# Substitutions at the interface of a minibinder with FliW

The target was FliW, a flagellar assembly factor from an FCB group bacterium. Its site comprised a hydrophobic surface around a set of strands, flanking loops bearing charged residues, and the end of the chain. The binder, 84 residues long, was modeled across it with three helices and long loops. All structures were computed, so every effect on binding is a prediction rather than a measurement.

Target sequence: MKIKNSQFGEIEFDDEMILSFPNGIIGFEELKKFIIVEDEECKPFRWLFSIDEPEIGFAVLEPTFVIENYYQRIGFDPQIFALFTIVTLNRDILKISVNLKAPIVIDKLKKLGKQIILDDPELEVTHQLFT

Starting binder sequence: NISDLSPEEKKKYRGKSFNGDEGEPSKIDVRDVVKEVIRLLANGNASKNSSSRFFIQKAQEALAAADSEDEEEDDDFFFVRYRR

Modelled complex:
């Protein structure tokens, strides 16, 4: 299967790589199917693309790069779930942030994803990576 | 539950698509931005502020691990490998 994105060009992938989001993500509730793309030159950042609307995509980062015990803190087993935060990119590195309050949760075996909003007041929607 | 959010609450949590999504096209090349960040991390020129120090350390460790042959910890059966 293939998608085309204006910044990444053509991306080919197997159907088994498709992640289903029955409720989409916040602001994009109609987008139900995604892939996560890894570009070795851009690690540890990864790219979440909509298959339904291939021009729509997000930079993502594993939250353990910011909070070491994030899985334990929000009560998810890392053997079952993969967690990602949506990154807001900016040419000014001081404005690059991650959304620690509303992570993406993926069941690795079922390939089911959702976005949740956490109750923890210390987890920020706009957490700066560089200060 | 995200279905219970008002439109104003959704704006608070909504991510920004890098290619535009609500009639406002992206003005940045996201791969170039990320590559510049990685160049700064690899050279040790990133901020030494305590609030960002942990991220910088973890990112530098990840970059060093990518240069080694020990890649088996990254069980990424749902990651699509990007090739150019």
């Amino acid at each position: 299967m293939k998608i085309k994105n204006s910044q990444f060009g053509e991306i080919e992938f197997d159907d088994e790589m498709i992640l289903s989001f029955p409720n989409g993500i916040i602001g994009f509730e109609e987008l139900k199917k995604f892939i996560i793309v890894e570009d070795e030159e851009c690690k540890p950042f990864r790219w979440l693309f909509s298959i339904d609307e291939p021009e729509i995509g997000f930079a993502v980062l594993e939250p353990t790069f910011v909070i070491e015990n994030y899985y334990q803190r929000i009560g998810f087993d890392p053997q079952i779930f993969a967690l990602f935060t949506i990154v807001t990119l900016n040419r000014d590195i001081l404005k690059i942030s991650v959304n620690l309050k509303a992570p993406i949760v993926i069941d690795k075996l079922k390939k089911l994803g959702k976005q949740i909003i956490l109750d923890d007041p210390e987890l920020e929607v706009t957490h700066q990576l560089f200060t | 539950n995200i279905s219970d959010l008002s439109p104003e609450e959704k704006k608070k949590y909504r991510g920004k698509s890098f290619n535009g999504d609500e009639g406002e096209p992206s003005k940045i090349d996201v791969r170039d931005v990320v590559k510049e960040v990685i160049r700064l991390l690899a050279n040790g020129n990133a901020s030494k502020n305590s609030s960002s120090r942990f991220f910088i350390q973890k990112a530098q460790e990840a970059l060093a691990a990518a240069d080694s042959e020990d890649e088996e910890e990254d069980d990424d059966f749902f990651f699509v490998r990007y090739r150019r």

Each mutant was made from, and compared with, the current lead, initially the starting design. Substitutions always refer to the binder.

## Helices 2 and 3 and the tail

G20S+F54Y+A59G left predicted binding unchanged. Binder Tyr54 kept the ring's packing on target Phe65, Val66 and Glu68, giving up Ile67 but hydrogen bonding to the Thr64 backbone. Binder positions 20 and 59 made little or no contact in either form.

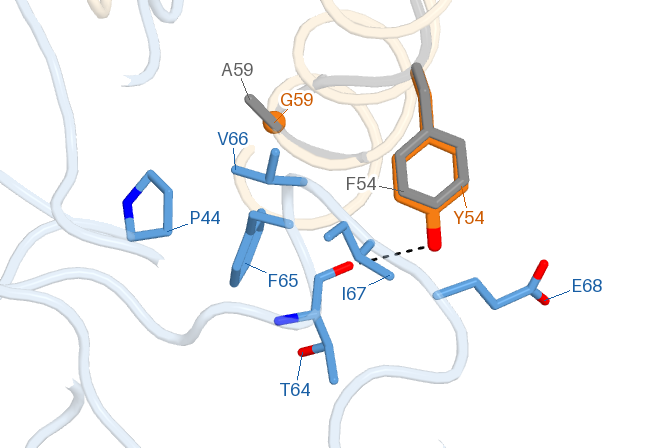
F54Y and A59G near target Pro44, Thr64 and Phe65, with old side chains gray, new ones orange and target residues blue. Throughout, dashed lines are the polar contacts of just the one model drawn; the description keeps to bonds found in a majority of the models.

Predicted binding was also unchanged for V34R+L40P+F78R. Binder Val34 had packed against target Cys42, Phe45, Trp47 and Leu89, whereas Arg34 paired with Glu41. Binder Arg78 likewise exchanged hydrophobic packing for a salt bridge to target Glu16, and Pro40 lost target Ile93. The ion pairs may have offset the lost packing.

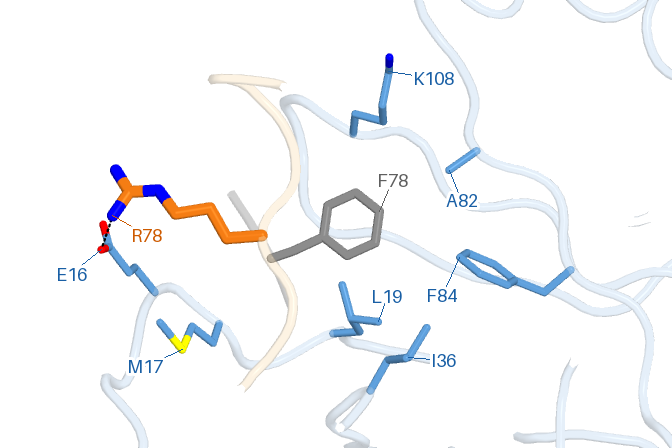
F78R with target Glu16, Leu19, Ile36 and Phe84.

S47P+F78L improved predicted binding and became the current lead. Binder Pro47 gave up serine's hydrogen bond to target Thr131 and settled against Ile93 and Leu94, which suit its nonpolar ring. Binder Leu78 only grazed the target patch around Leu19 and Ile36 that phenylalanine had covered. Position 47 was thus the more plausible source of the gain, although it was not tested alone.

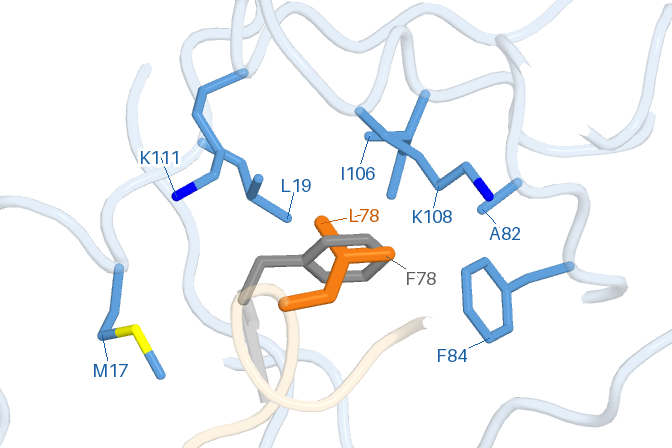
F78L with target Met17, Leu19, Ala82 and Phe84.

## The loop after helix 1, the helices and the tail

S17L+F18M+A46L+D67E was expected to be a stronger binder and was carried forward. Binder Leu17 replaced a hydrogen bond to the target Gly57 backbone with packing on Phe28, Ile56 and Phe58, a good hydrophobic match. Binder Met18 lost target Phe8 but retained Trp47, Phe49, Phe58 and the backbone bond to Gly57. Binder Leu46 met target Phe130 as alanine had, and position 67 remained out of contact.

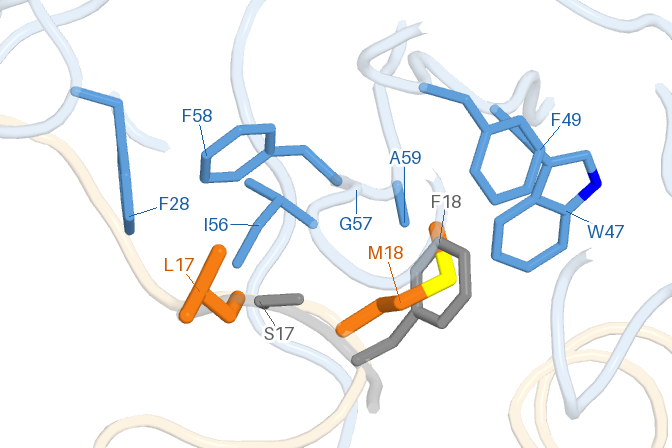
F18M and S17L with target Phe28, Trp47, Phe49 and Phe58.

L17F+F79Y reduced predicted binding. Binder Phe17 no longer packed on target Phe28, and binder Arg14 lost target Ile25, Phe58 and Asn99, suggesting that the bulkier ring unsettled the loop. Binder Tyr79 kept its packing and added a hydrogen bond to target Arg46, so its contacts offered no reason for the decline.

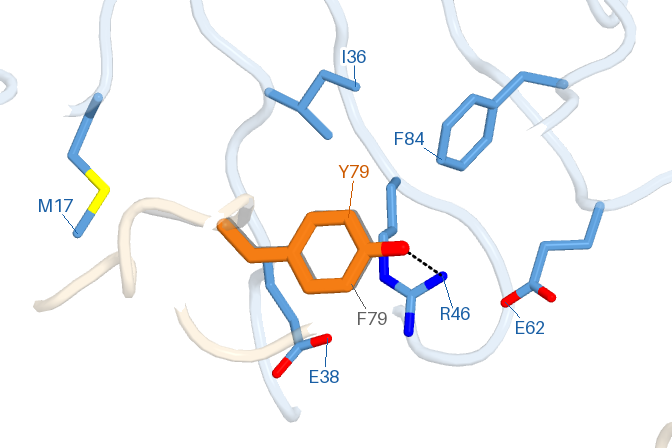
F79Y with target Ile36, Arg46 and Phe84.

With S51N+L78Q, predicted binding was unchanged. Binder Asn51 still hydrogen bonded to target Thr131, now through the target backbone. Binder Leu78, which in the current lead lay against target Lys108 and Lys111, gave way to a glutamine touching Met17. Binder Phe77 moved onto target Ile36, Ala82 and Phe84, so the tail appeared able to rearrange.

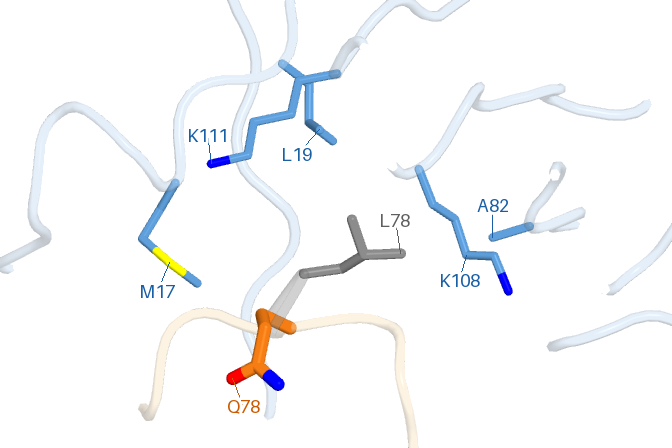
L78Q with target Met17, Lys108 and Lys111.

Y13H+F55M was expected to be a much weaker binder, and no reliable complex could be modeled. Binder Tyr13 had rested on target Lys101, Ile117 and Val125, and binder Phe55 on target Leu61, Phe65, Leu129 and Phe130. Both large rings may have been anchors, but their contributions could not be separated.

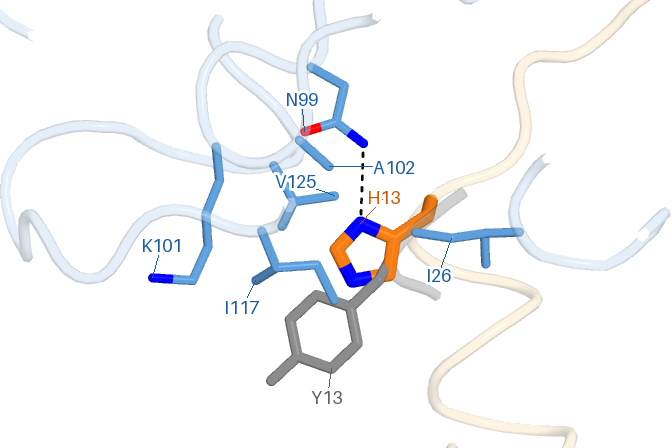
Y13H with target Lys101, Ile117 and Val125.

Predicted binding fell sharply with M18A+E73R+Y82K. Binder Ala18 retained only target Trp47 and lost the backbone bond to Gly57, while neighboring binder Asn19 lost its hydrogen bonds. Binder Arg73 paired with target Glu38 but sat near the like-charged Lys43 and Arg46. Binder Lys82 kept its backbone bonds but shed target Ile11, Val37 and Asp39. Both lost packing and repulsion could have contributed.

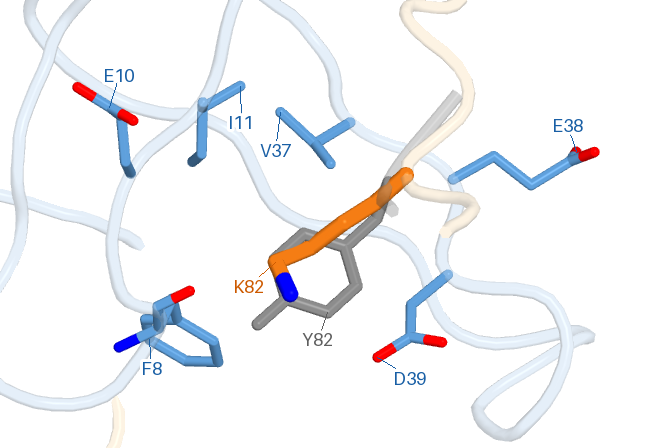
Y82K with target Phe8, Ile11, Val37 and Asp39.

M18F+K35M+A59L was expected to be a weaker binder. Binder Phe18 regained target Phe8 and binder Leu59 packed on target Pro44 and Phe65, but binder Met35 could not keep lysine's salt bridge to target Glu41. Binder Arg31 took up that pairing while losing its hydrogen bond to target Gln7. The added hydrophobic contact apparently did not compensate.

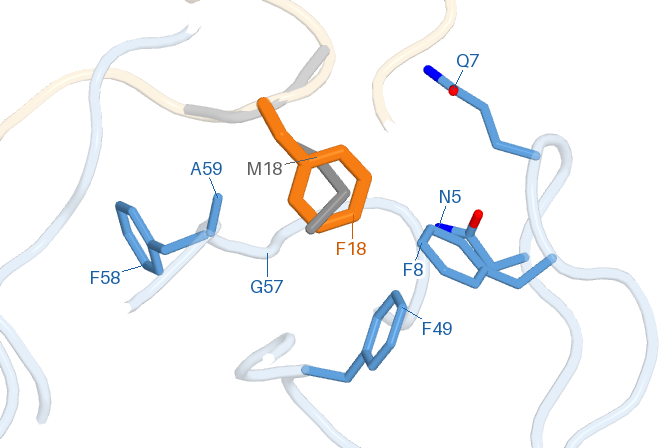
M18F with target Phe8, Phe49, Gly57 and Phe58.

## The tail and its charged neighbors

D75N+Y82R left predicted binding unchanged. Binder Asn75 turned a salt bridge to target Lys108 into a hydrogen bond. Binder Arg82 kept the backbone bonds to target Phe8 and Glu38 and packed on Phe8 and Val37. A ring was therefore dispensable here, which pointed toward positions 18 and 73 in the Y82K mutant, though lysine had also lost target Val37.

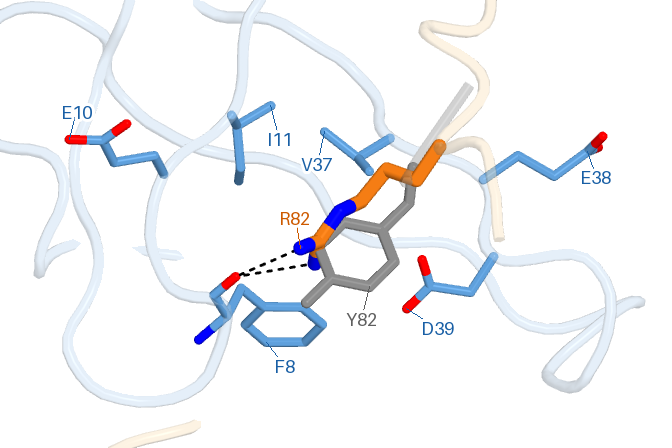
Y82R with target Phe8, Val37 and Glu38.

Predicted binding was improved by L63I+E73D+R84Q, which became the current lead. Shortening the acid at binder position 73 moved its salt bridge from target Lys43 to Arg46, with Glu62 still nearby. Binder Ile63 and Gln84 only brushed the target, while binder Leu41 gained packing on target Phe130. The new ion pair was a plausible but unisolated cause.

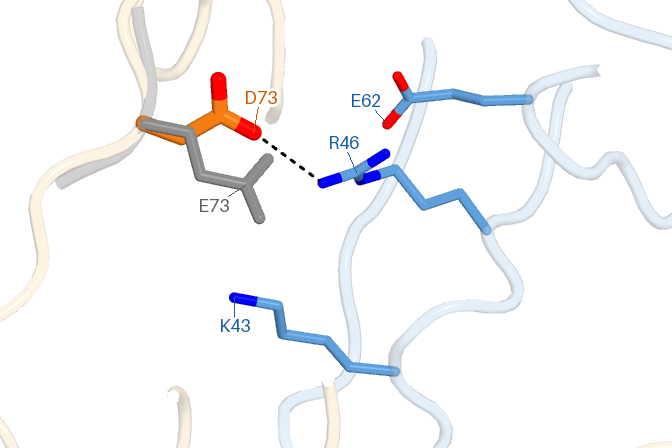
E73D with target Lys43, Arg46 and Glu62.

N49S+D75N produced no change in predicted binding. Binder Ser49 hydrogen bonded to and packed on target Thr131 as asparagine had, and binder Asn75 again hydrogen bonded to target Lys108. Small polar side chains seemed sufficient at both positions.

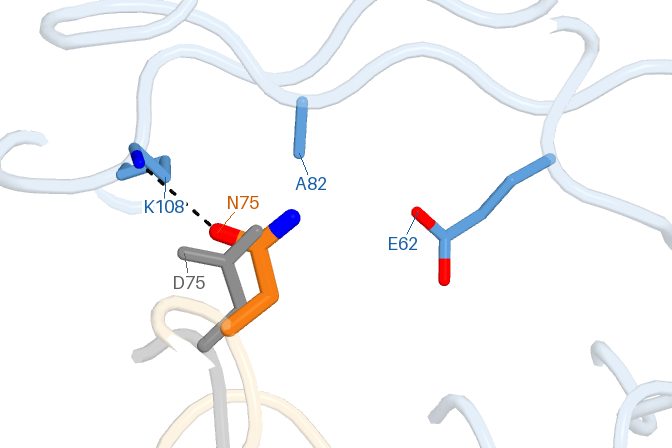
D75N with target Glu62, Ala82 and Lys108.

## The central hydrophobic surface and its margins

K10V+N19L+V30A reduced predicted binding. Binder Val10 lost the salt bridge to target Glu29, and binder Leu19 touched target Gln7 and Glu55 but could not reproduce asparagine's hydrogen bonds. Binder Ala30 kept target Trp47 but fell short of Phe8 and Leu89. Each substitution removed an interaction, so none could be singled out.

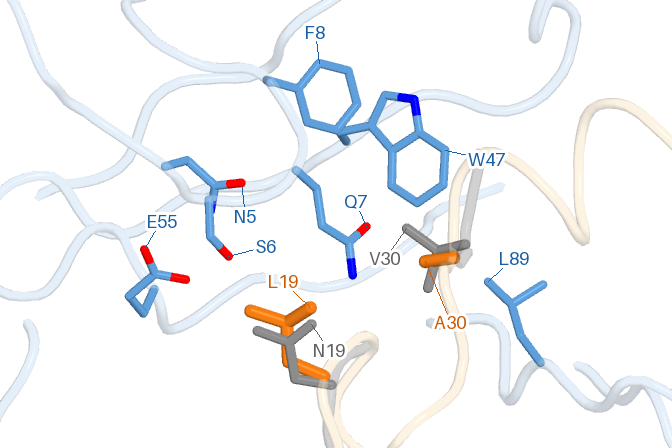
V30A and N19L with target Gln7, Phe8, Trp47, Glu55 and Leu89.

L17A+F77S was expected to be a weaker binder. Binder Ala17 no longer reached target Ile56, and binder Arg14 lost target Ile25 and Phe58, as it had with Phe17. Binder Ser77 made a backbone hydrogen bond to target Lys111 but lost the ring's packing along Lys108 and Lys111.

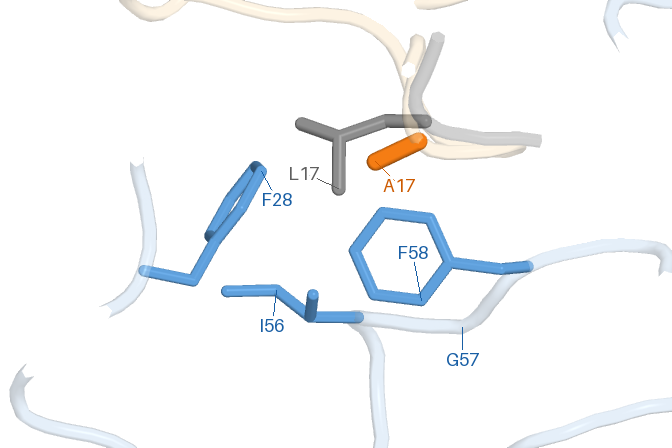
L17A with target Phe28, Ile56 and Phe58.

Predicted binding was reduced for V34A+S52A. Binder Ala34 lost target Phe45 and Leu89, without the salt bridge that Arg34 had gained. Binder Ala52 touched target Phe130 but lacked the hydroxyl for hydrogen bonding to Leu129 and Thr131. Because V34R had been tolerated, the serine may have mattered as much as the valine.

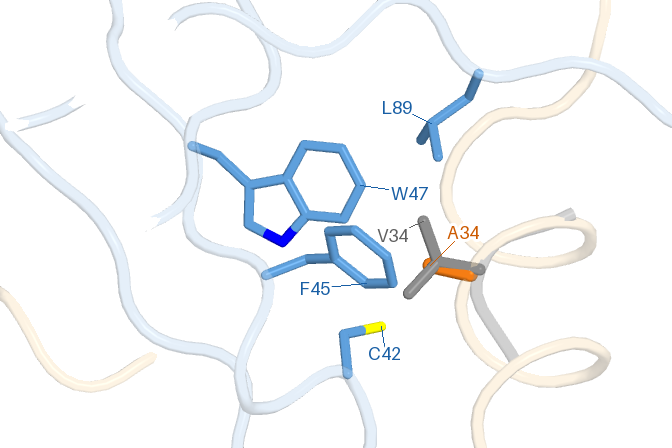
V34A with target Cys42, Phe45, Trp47 and Leu89.

D75N+R83K left predicted binding unchanged. Binder position 83 had no lasting contact with either side chain, and binder Asn75 once more hydrogen bonded to target Lys108, reinforcing the view that this salt bridge added little.

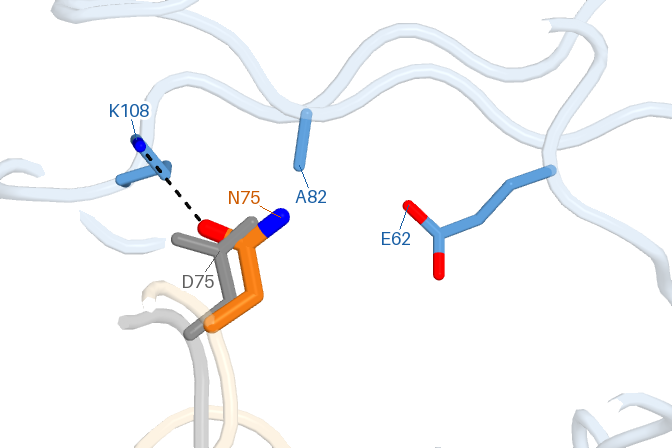
D75N with target Lys108 and nearby Glu62 and Ala82.

L5A+I28V+L41F+F79M greatly reduced predicted binding. Binder Val28 lost target Leu89 and the backbone hydrogen bond to Gln7, while binder Ala5 lost only a glancing contact. Binder Phe41 and Met79 kept their predecessors' partners, although binder Ser52 lost a hydrogen bond to target Thr131. These changes did not fully explain the size of the drop.

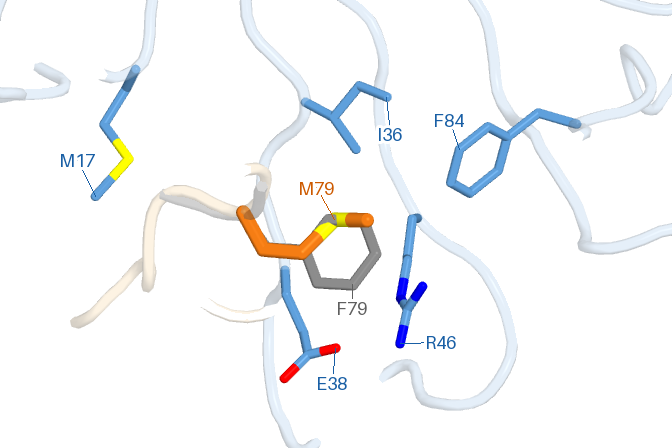
F79M with target Ile36, Arg46 and Phe84.

L17A+N49S+F54R was expected to be a much weaker binder. Binder Ala17 again lost target Ile56, and binder Ser49 still bonded to target Thr131. Binder Arg54 touched only target Glu68, abandoning Phe65 and Val66. Since tyrosine had been tolerated, this patch appeared to favor an aromatic ring.

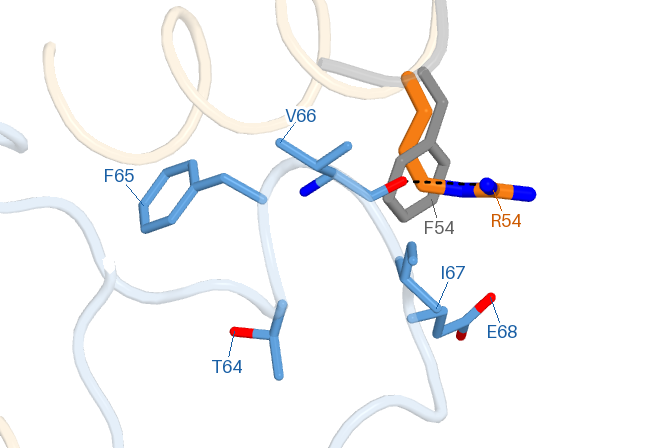
F54R with target Phe65, Val66 and Glu68.

K16L+L17A+N49S reduced predicted binding. Binder Leu16 packed on target Thr88 as lysine had, and binder Ser49 kept target Thr131, but binder Ala17 retained only target Phe28. The recurring decline implicated L17A, while the steeper fall in the preceding mutant pointed to an added cost from F54R.

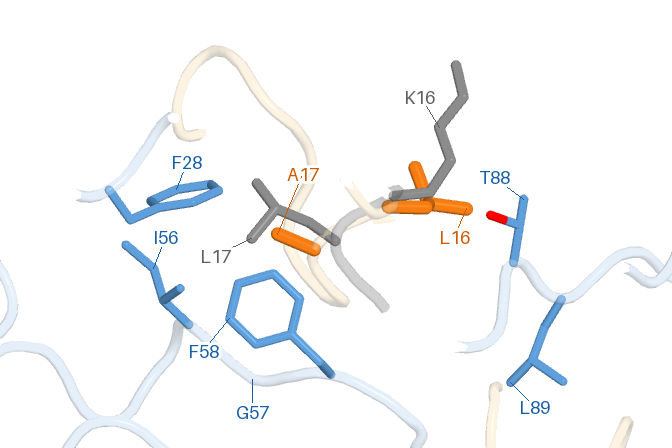
L17A and K16L with target Phe28, Ile56, Phe58 and Thr88.

## The resulting interface

The best design was the L63I+E73D+R84Q mutant, which also carried S47P+F78L and S17L+F18M+A46L+D67E. It was expected to be a much stronger binder than the starting design, and its interface was modeled with confidence.

Final binder sequence: NISDLSPEEKKKYRGKLMNGDEGEPSKIDVRDVVKEVIRLLANGNLPKNSSSRFFIQKAQEAIAAAESEDEEDDDDFLFVRYRQ

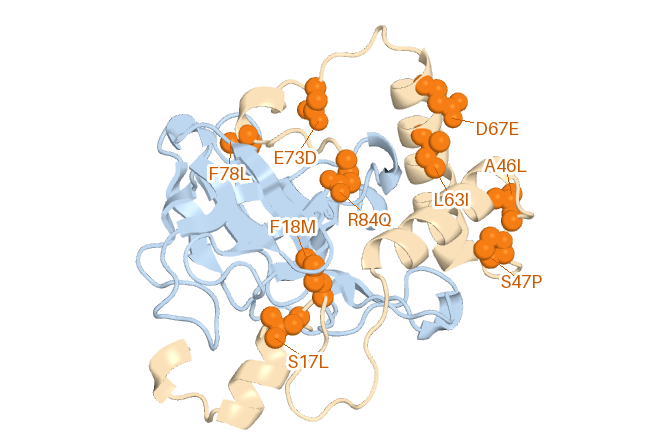
The final complex, with the target pale blue, the binder pale orange and side chains that differ from the start as orange spheres.

Although no substitution was tested alone, the predictions favored medium-sized hydrophobic side chains on the target surface spanning Phe28, Trp47, Phe58 and Leu89: leucine at binder position 17, methionine at 18, isoleucine at 28 and valine at 30. They also favored aromatic rings at binder positions 13, 54 and 55, against the target patches around Ile117 and Phe65, and phenylalanine at 79, beside target Ile36.

At the margins, the predictions favored polar partners: binder Lys10 and Lys35 for target Glu29 and Glu41, binder Asn19 for target Gln7 and Glu55, binder Ser52 for target Thr131, and binder Asp73 for target Arg46. Binder positions 49, 75, 78 and 83 were permissive, and 82 accepted arginine with its backbone bonds intact. The changes to avoid, on these predictions, were alanine in the hydrophobic contacts, phenylalanine at 17, loss of the aromatic rings at 13, 54, 55 or 79, nonpolar replacements for the favored polar partners, and a positive charge beside target Lys43 and Arg46.